# Tuning a nanobody against LptC

The starting design is a nanobody (VHH) modelled against LptC from Bacteroidota, the periplasmic protein of the ABC transporter that exports lipopolysaccharide.

Target sequence: MKKYLLIVLSICTILACNNKNAASSAGQQNEDTTQKEFYPISGFIQAQIKKLDALPLAVIKYTTINNKTDTSIIEKNDFAAVAGYFTTPDITAPGIKNQFEETSFIDASISTISLTYLAKNDTITLRKADVLLNQDNSRVTTIYIEKKSAVANESKTQKMLWTADRNMQVTTIEQAAGSPEKVIVEKYVWDDRP

Starting nanobody: EVQLVESGGGLVQPGRSLTLSCAASGFTFSPDYMGWYRQAPGKQRELVAAITDKDIKYADSVKGRFTISRDNAKNSIYLQMNSLRPEDTALYYCAAINPLDDFRIYWGQGTQVTVSS

Predicted starting complex, target first:
């Protein structure tokens, strides 16, 4: 039996290994926060995908259902499609931005800036986005996105955790009427050297 | 401490065969992902072949010529390289991912394969 089952915690422990390829744009020109510009999450993820596509690396997928994990190798286009789902809607777009409220928090004890975008009403599939930046260099270390949907007699919550230059984890929680809750954890790892 | 040790490289004529081995040590369990990468002088490191419990993947340039295999009892992978070409000349690296160490990637030191007349 595989012993690495249920490595769901500590996704954010990889804060030290930042390549600046996206961090300079995180300083999004170090724009004055009083202008209320939102962090360009979609642009950051697209830049990460483009960087990965240029590397001769495999994307390794770990799928966990009921504490049983299997491992496969997936094509970069298939990974890009999964990641692309979490880049929509773009919270910086006109008409979308006003549906979200930004709050910020600085945790100086771990040198982290946290930006949180919460949907203002319950009808929006994109419920929450978090951006964690290293305070010292303004580089993004982590992005969290939560989406919720309900179709017919089935509800679905998807939680995406992006660790810059390392991996993306998607947790899917499905609840169908008359059935037990199903939890699927999919972790996508590309072996970019730290 | 986890270590990966490659062996089996050498000088070989075009069209011949060579088998590389990579032994993993220091693991308390078998690595789930292992793979072979190569780097030619002045070029970027590239994937050659990779193996998991579900999948095997090959670079297009080696499909049909190279075969990866795994011996879980020995924590080892092998690369059978047939019909070698001068463009296969490179330093060949073994890699493994440890999910219990936050999916950290471990690399070996490499073994040289040289294909020339």
């Amino acid at each position: 039996m595989k012993k690495y089952l249920l490595i769901v915690l500590s996704i954010c422990t990889i804060l030290a290994c930042n390549n600046k390829n996206a961090a300079s744009s995180a300083g999004q020109q170090n724009e004055d926060t009083t202008q209320k510009e939102f962090y360009p999450i979609s642009g950051f993820i697209q830049a990460q995908i483009k960087k990965l596509d240029a590397l001769p690396l495999a994307v390794i997928k770990y799928t966990t259902i009921n504490n049983k994990t299997d491992t496969s190798i997936i094509e970069k286009n298939d990974f890009a499609a999964v990641a692309g789902y979490f880049t929509t809607p773009d919270i910086t777009a006109p008409g979308i931005k006003n549906q979200f409220e930004e709050t910020s928090f600085i945790d100086a004890s771990i040198s982290t800036i946290s930006l949180t975008y919460l949907a203002k009403n319950d009808t929006i599939t994109l419920r929450k986005a978090d951006v964690l930046l290293n305070q010292d260099n303004s580089r993004v270390t982590t992005i969290y996105i939560e989406k919720k949907s309900a179709v017919a007699n089935e509800s679905k919550t998807q939680k995406m955790l992006w660790t810059a230059d390392r991996n993306m984890q998607v947790t899917t929680i499905e609840q169908a009427a008359g059935s037990p809750e199903k939890v699927i954890v999919e972790k996508y790892v590309w072996d970019d050297r730290p | 401490e986890v270590q990966l040790v490659e062996s089996g490289g050498g000088l070989v004529q075009p069209g011949r065969s060579l088998t590389l081995s990579c032994a993993a040590s220091g693991f308390t369990f078998s690595p789930d992902y292992m793979g072979w990468y190569r780097q030619a002088p002045g070029k970027q490191r590239e994937l050659v072949a990779a193996i998991t419990d579900k999948d095997i993947k090959y670079a297009d340039s080696v499909k049909g010529r190279f075969t990866i295999s795994r011996d879980n009892a020995k924590n080892s992978i092998y690369l059978q390289m047939n019909s070698l070409r001068p463009e296969d000349t490179a330093l060949y690296y073994c890699a493994a991912i440890n999910p219990l160490d936050d999916f950290r990637i471990y690399w070996g030191q490499g073994t040289q394969v040289t294909v020339s007349s």

Residues are numbered sequentially along each chain, not by an antibody scheme. The nanobody's CDR2 loop lies along the target strand running from D70 to I73. CDR1 rests against target I60, Y62 and T71, CDR3 reaches across I60, Y62, K187, V189 and D191, and the framework meets a target loop at P56. All structures and binding changes here come from a computational model's assessment of each variant, not from measurement.

Each trial mutates the parent sequence, meaning the best design so far, and is compared with it.

## 1. F103->Y

Binder F103 in CDR3 packs against target Y62, K187 and V189. What happens when tyrosine adds a hydroxyl to its ring?

The mutation is predicted to be tolerated, with no real gain, so the parent sequence stays. Y103 touches the same residues, probably because the aromatic ring is preserved.

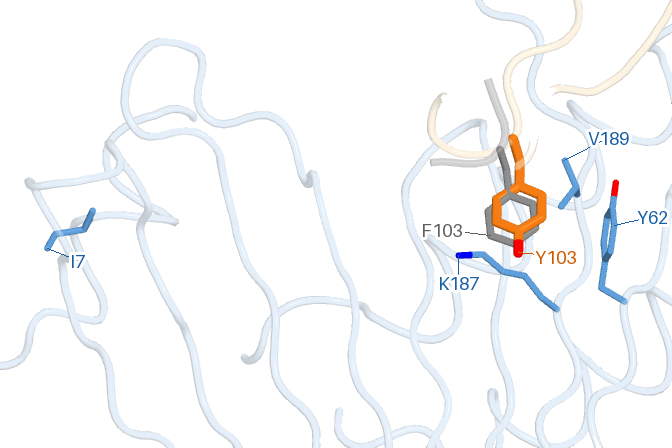
F103->Y, with the old side chain in gray, the new one in orange and target Y62, K187 and V189 in blue. Dashes in these pictures mark polar contacts in a single prediction; the description keeps to bonds found in a majority of the models.

## 2. D55->S

In CDR2, binder D55 lies against target S72 and I73 and hydrogen bonds to the I73 backbone. How does the smaller serine fare?

It is predicted to bind more weakly, and D55 is kept. The variant cannot be placed reliably, but a shorter side chain may cover less of the strand.

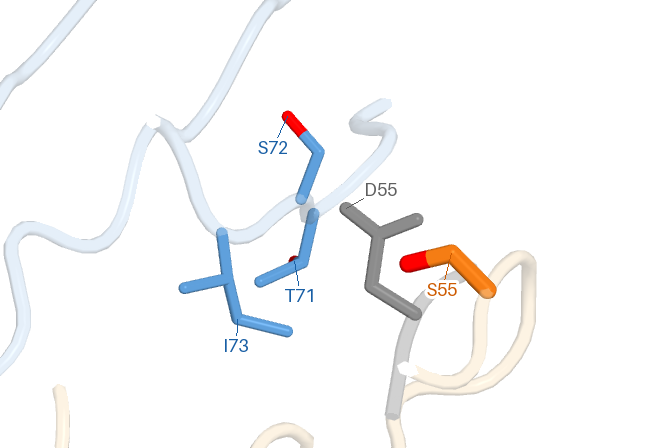
D55->S beside target T71, S72 and I73.

## 3. F103->L

Leucine is hydrophobic but not aromatic. What follows when it replaces binder F103 against target Y62, K187 and V189?

Predicted binding is far worse, and the mutation is dropped. No dependable pose emerges. Hydrophobicity alone seems insufficient, so the ring's size or flat shape may matter.

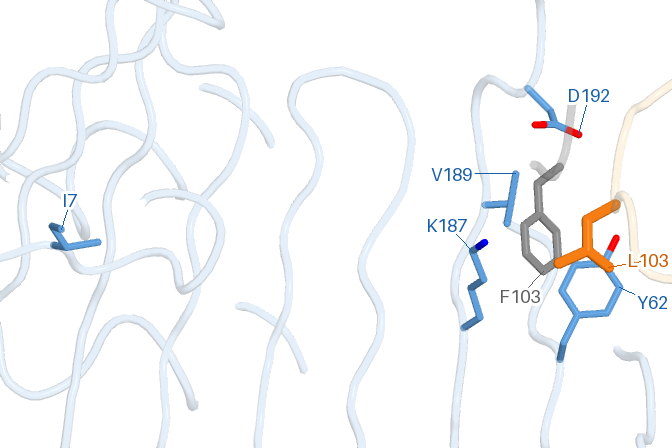
F103->L with target Y62, K187 and V189.

## 4. D55->P

Binder D55 contacts target S72 and bonds to the backbone of I73. What does proline do at this point in CDR2?

Proline is predicted to weaken binding greatly, so aspartate remains. The resulting contacts are uncertain, though proline offers no side-chain hydrogen bond and may distort the loop.

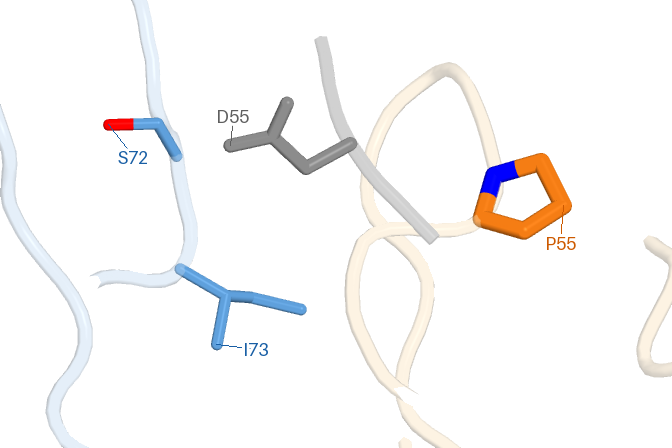
D55->P overlaid on the parent's pose, near target S72 and I73.

## 5. F103->R

Suppose a long, positively charged arginine replaces binder F103, which rests on target Y62, K187 and V189. How does the design respond?

It is predicted to bind much more weakly and is set aside. Its placement is unresolved, but a positive charge could sit poorly beside target K187 and the nonpolar V189.

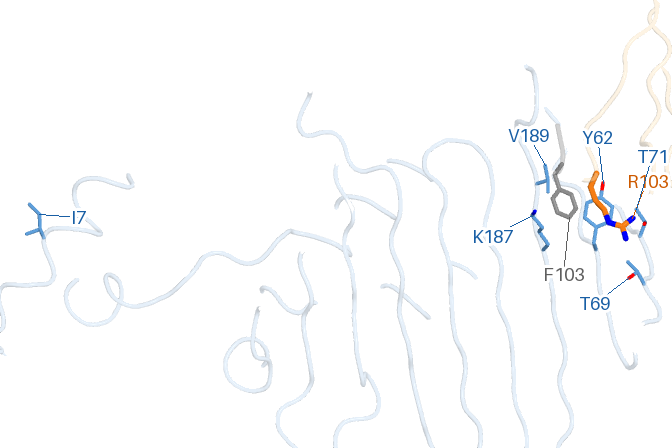
F103->R among target Y62, T69, T71, K187 and V189.

## 6. F103->S

What if the ring of binder F103, touching target Y62, K187 and V189, gives way to a small polar serine?

This is predicted to be highly damaging, and F103 stays. The model settles on no clear arrangement. Serine is presumably too short to span the surface that the ring covers.

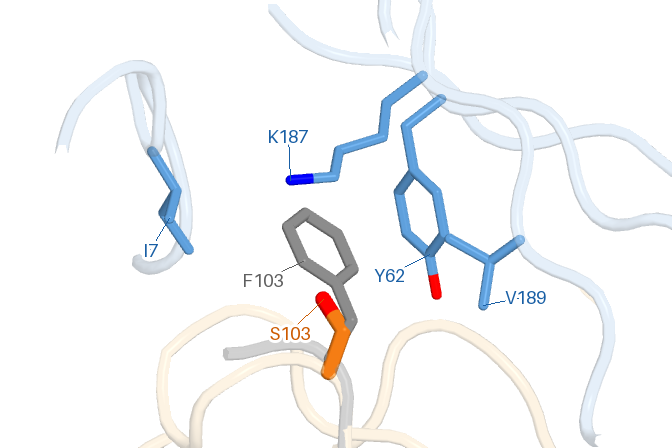
F103->S overlaid on the parent's pose, with target Y62, K187 and V189.

## 7. T52->Q

Binder T52 in CDR2 hydrogen bonds to the backbone of target T71 and sits against T71 and I73. What is the effect of glutamine, which is also polar but longer?

The variant is predicted to bind far worse and is not carried forward. Its geometry is uncertain, but a plausible reading is that this close approach to the strand needs a compact side chain.

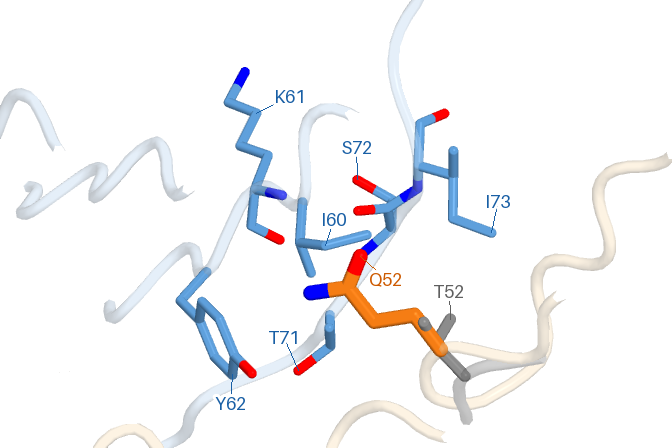
T52->Q overlaid on the parent's pose, near target I60, Y62, T71 and I73.

## 8. D32->K

In CDR1, binder D32 touches target Y62 and T71 and hydrogen bonds to T71. What comes of reversing its charge with lysine?

A large loss of binding is predicted, leaving the parent sequence unchanged. There is no trustworthy pose to inspect. Lysine may be too long to reproduce the bond to T71.

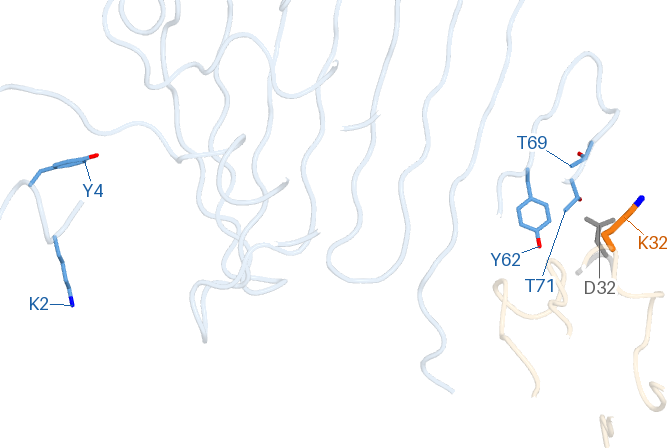
D32->K with target K2, Y4, Y62 and T71.

## 9. D53->E

Binder D53 in CDR2 hydrogen bonds to the backbone of target T71. What changes when glutamate carries the same charge one carbon farther out?

Predicted binding is about the same, and D53 is retained. E53 makes no consistent contact with the target, and binder D55 loses its packing against target I73. This suggests that the D53 bond contributes little.

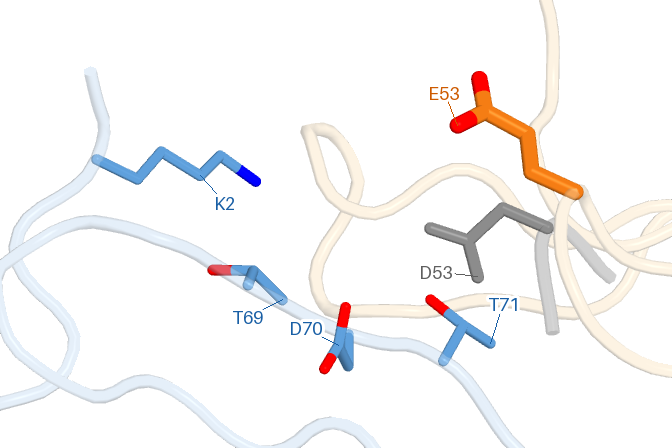
D53->E beside target T69, D70 and T71.

## 10. D55->H

How does histidine's polar ring compare with binder D55, which meets target S72 and I73 and bonds to the latter's backbone?

Histidine is predicted to weaken binding and is not adopted. Its contacts cannot be assigned with confidence. It can form hydrogen bonds, but perhaps not with aspartate's geometry.

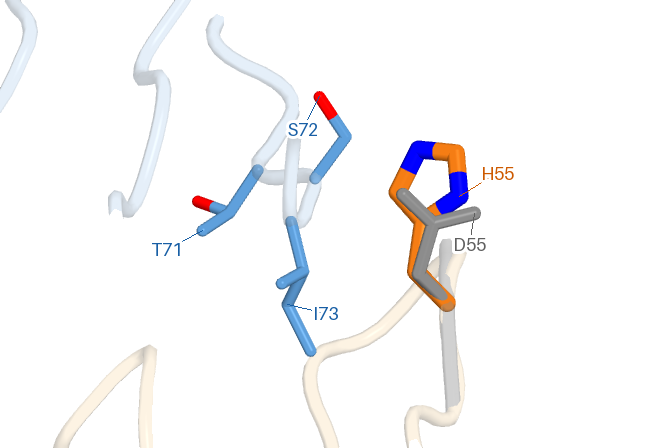
D55->H overlaid on the parent's pose, with target T71, S72 and I73.

## 11. D32->A

Binder D32 lies against target Y62 and bonds to T71. What results from trimming it to alanine?

The design is predicted to bind much more weakly, so the parent sequence stands. No reliable complex is obtained. Alanine's side chain cannot hydrogen bond, which makes loss of the T71 bond a likely cause.

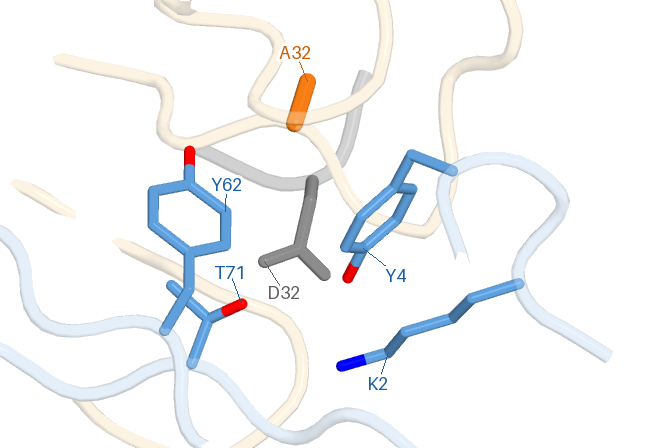
D32->A overlaid on the parent's pose, near target Y62 and T71.

## 12. D55->L

Leucine branches like aspartate but is nonpolar. How does it fare in place of binder D55, next to target S72 and I73?

It is predicted to be very damaging and is discarded, with its pose left undetermined. Leucine and proline both do worse here than serine and histidine, suggesting that hydrogen bonding to the strand matters more than offering I73 a hydrophobic partner.

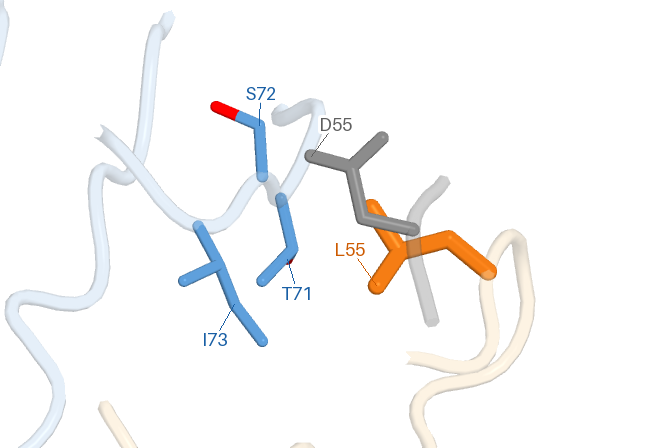
D55->L beside target T71, S72 and I73.

## 13. D32->T

Binder D32 contacts target Y62 and hydrogen bonds to T71. What happens with threonine, which is neutral and branched?

This variant is predicted to bind far more tightly and becomes the parent sequence. T32 keeps the hydrogen bond and packing with T71, although the Y62 contact goes. Together with the lysine and alanine results, this points to a need for a short hydrogen-bonding side chain. The contacts alone do not explain the gain, but a neutral hydroxyl may cost less to bury than a carboxylate.

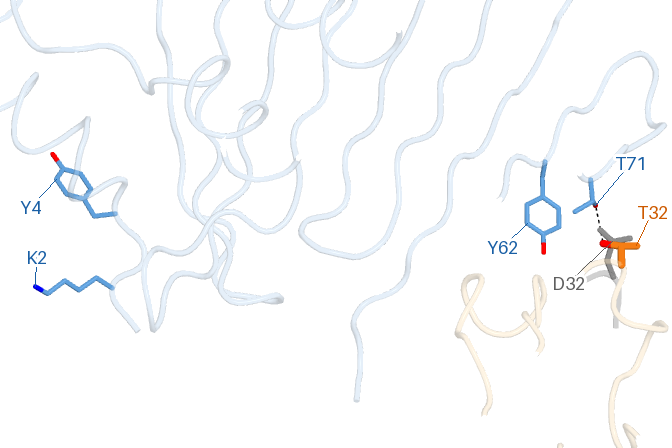
D32->T with target K2, Y4, Y62 and T71.

## 14. D55->S

With T32 now in the binder, D55 still packs against target S72 and I73 and bonds to the I73 backbone. What does serine do in this setting?

It is predicted to bind worse, so D55 remains. S55 preserves the backbone bond but loses the packing, while binder Y33 gains contact with target I73. The bond alone appears insufficient, and aspartate's extra bulk or charge may contribute.

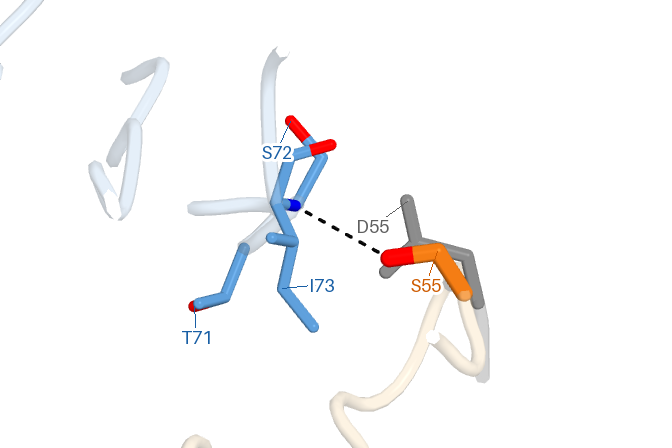
D55->S near target T71, S72 and I73.

## 15. F103->Y

In the parent sequence carrying T32, binder F103 rests on target Y62, K187 and V189. How does tyrosine compare here?

The mutation is predicted to weaken binding sharply and is rejected. Y103 keeps the same partners, so the contacts do not account for the loss. Comparison with trial 1 shows that a mutation tolerated in one background can be costly in another.

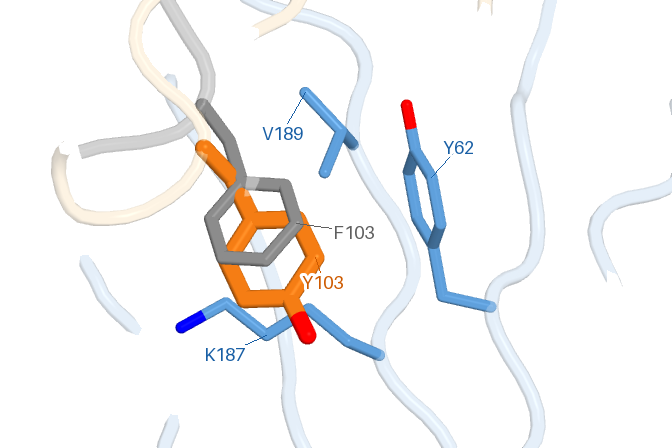
F103->Y against target Y62, K187 and V189.

## 16. F103->P

What follows when proline, whose ring closes onto its own backbone, replaces binder F103 beside target Y62, K187 and V189?

Much weaker binding is predicted, and phenylalanine is kept. The variant has no well-defined placement. Proline removes the aromatic surface and may also reshape CDR3.

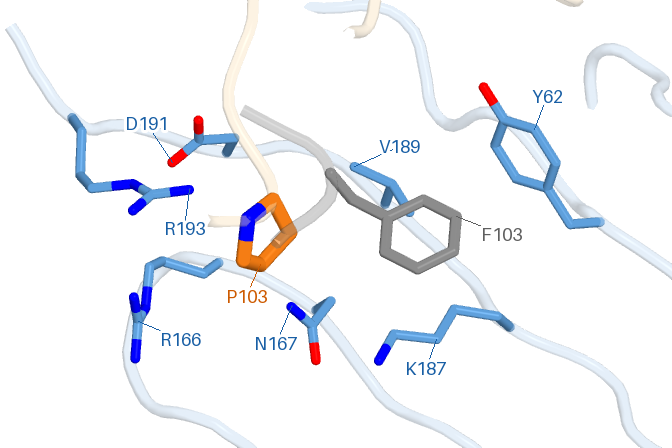
F103->P overlaid on the parent's pose, with target Y62, R166, K187 and V189.

## 17. A50->E

Binder A50 in CDR2 only grazes target I73. What is the effect of a larger, negatively charged glutamate?

The mutation is predicted to be severely damaging, so A50 stays. Although the pose is unclear, glutamate would plausibly crowd the interface and bury a charge near a hydrophobic side chain.

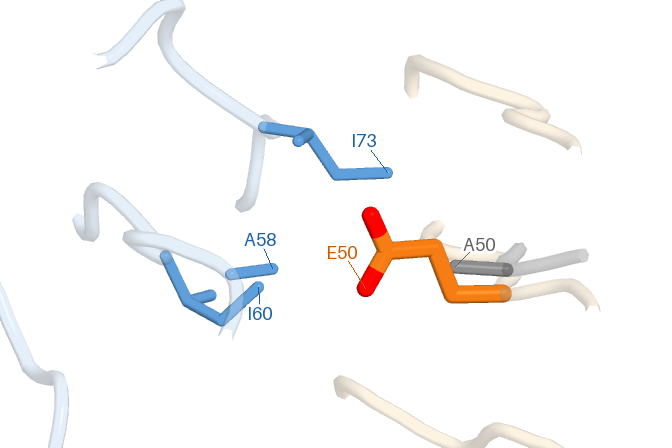
A50->E near target A58, I60 and I73.

## 18. I97->D

In the parent sequence, binder I97 of CDR3 packs against target I60, Y62 and V189. What happens when a charged aspartate replaces this hydrophobic residue?

It is predicted to strengthen binding greatly and is carried forward. D97 gives up I60 and V189 but still touches Y62 and now hydrogen bonds to it. Elsewhere, binder Y33 gains contact with target I73, while framework Q44 and the backbone of binder R45 hydrogen bond to target R193. Binder D102 loses its salt bridge to target R166, and binder F103 leaves target K187 and V189. The benefit may therefore come from both the new Y62 bond and a wider resettling of the interface.

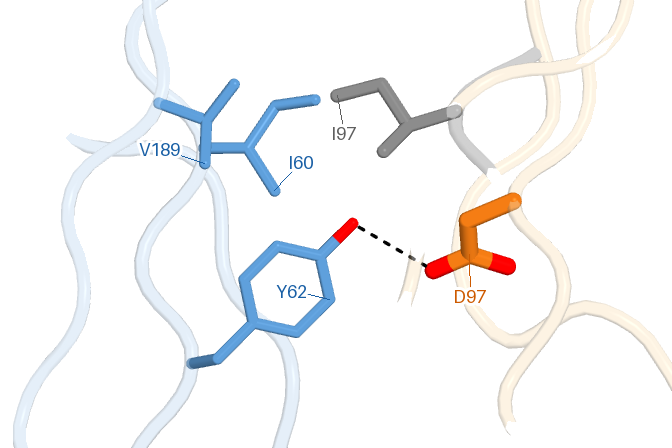
I97->D with target I60, Y62 and V189.

## The resulting design

The best design carries D32->T and I97->D. It is predicted to bind far better than the start, and its interface is modelled with confidence.

Final nanobody: EVQLVESGGGLVQPGRSLTLSCAASGFTFSPTYMGWYRQAPGKQRELVAAITDKDIKYADSVKGRFTISRDNAKNSIYLQMNSLRPEDTALYYCAADNPLDDFRIYWGQGTQVTVSS

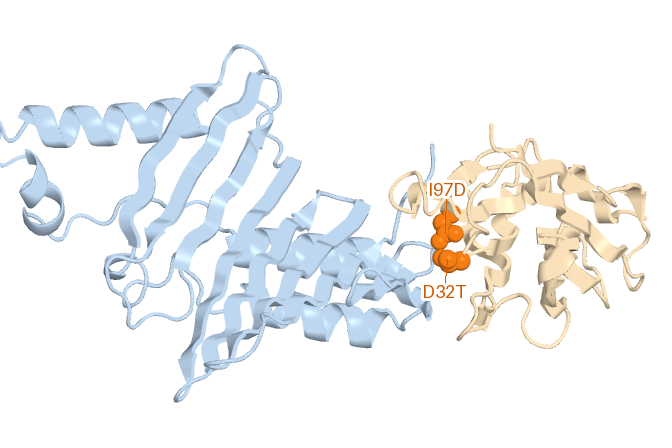
The final complex, with the target in pale blue, the binder in pale orange and the side chains of binder T32 and D97 as orange spheres.

## What this target wants from a binder

The predictions favor short polar side chains along the target strand from D70 to I73. Binder T32 bonds to target T71, while binder T52 and D55 bond to the strand's backbone. Binder K54 and K57 flank them in salt bridges with target D70 and E75, though neither lysine is tested by mutation.

Around target Y62, the favored pairing is aspartate at binder position 97 for hydrogen bonding and phenylalanine at 103, which ends up against target Y62 and T69. Binder Y33 covers the hydrophobic target residues I60 and I73. The framework also takes part, with Q44 to L47 engaging target P56 and R193, and binder W107 lying against target R193 and P194.

In the binder, the predictions disfavor lysine or alanine at 32, glutamate at 50, glutamine at 52 and every replacement tried at 55, especially the nonpolar ones. They also disfavor all the nonaromatic residues tried at 103, where even tyrosine is tolerated only in the starting background.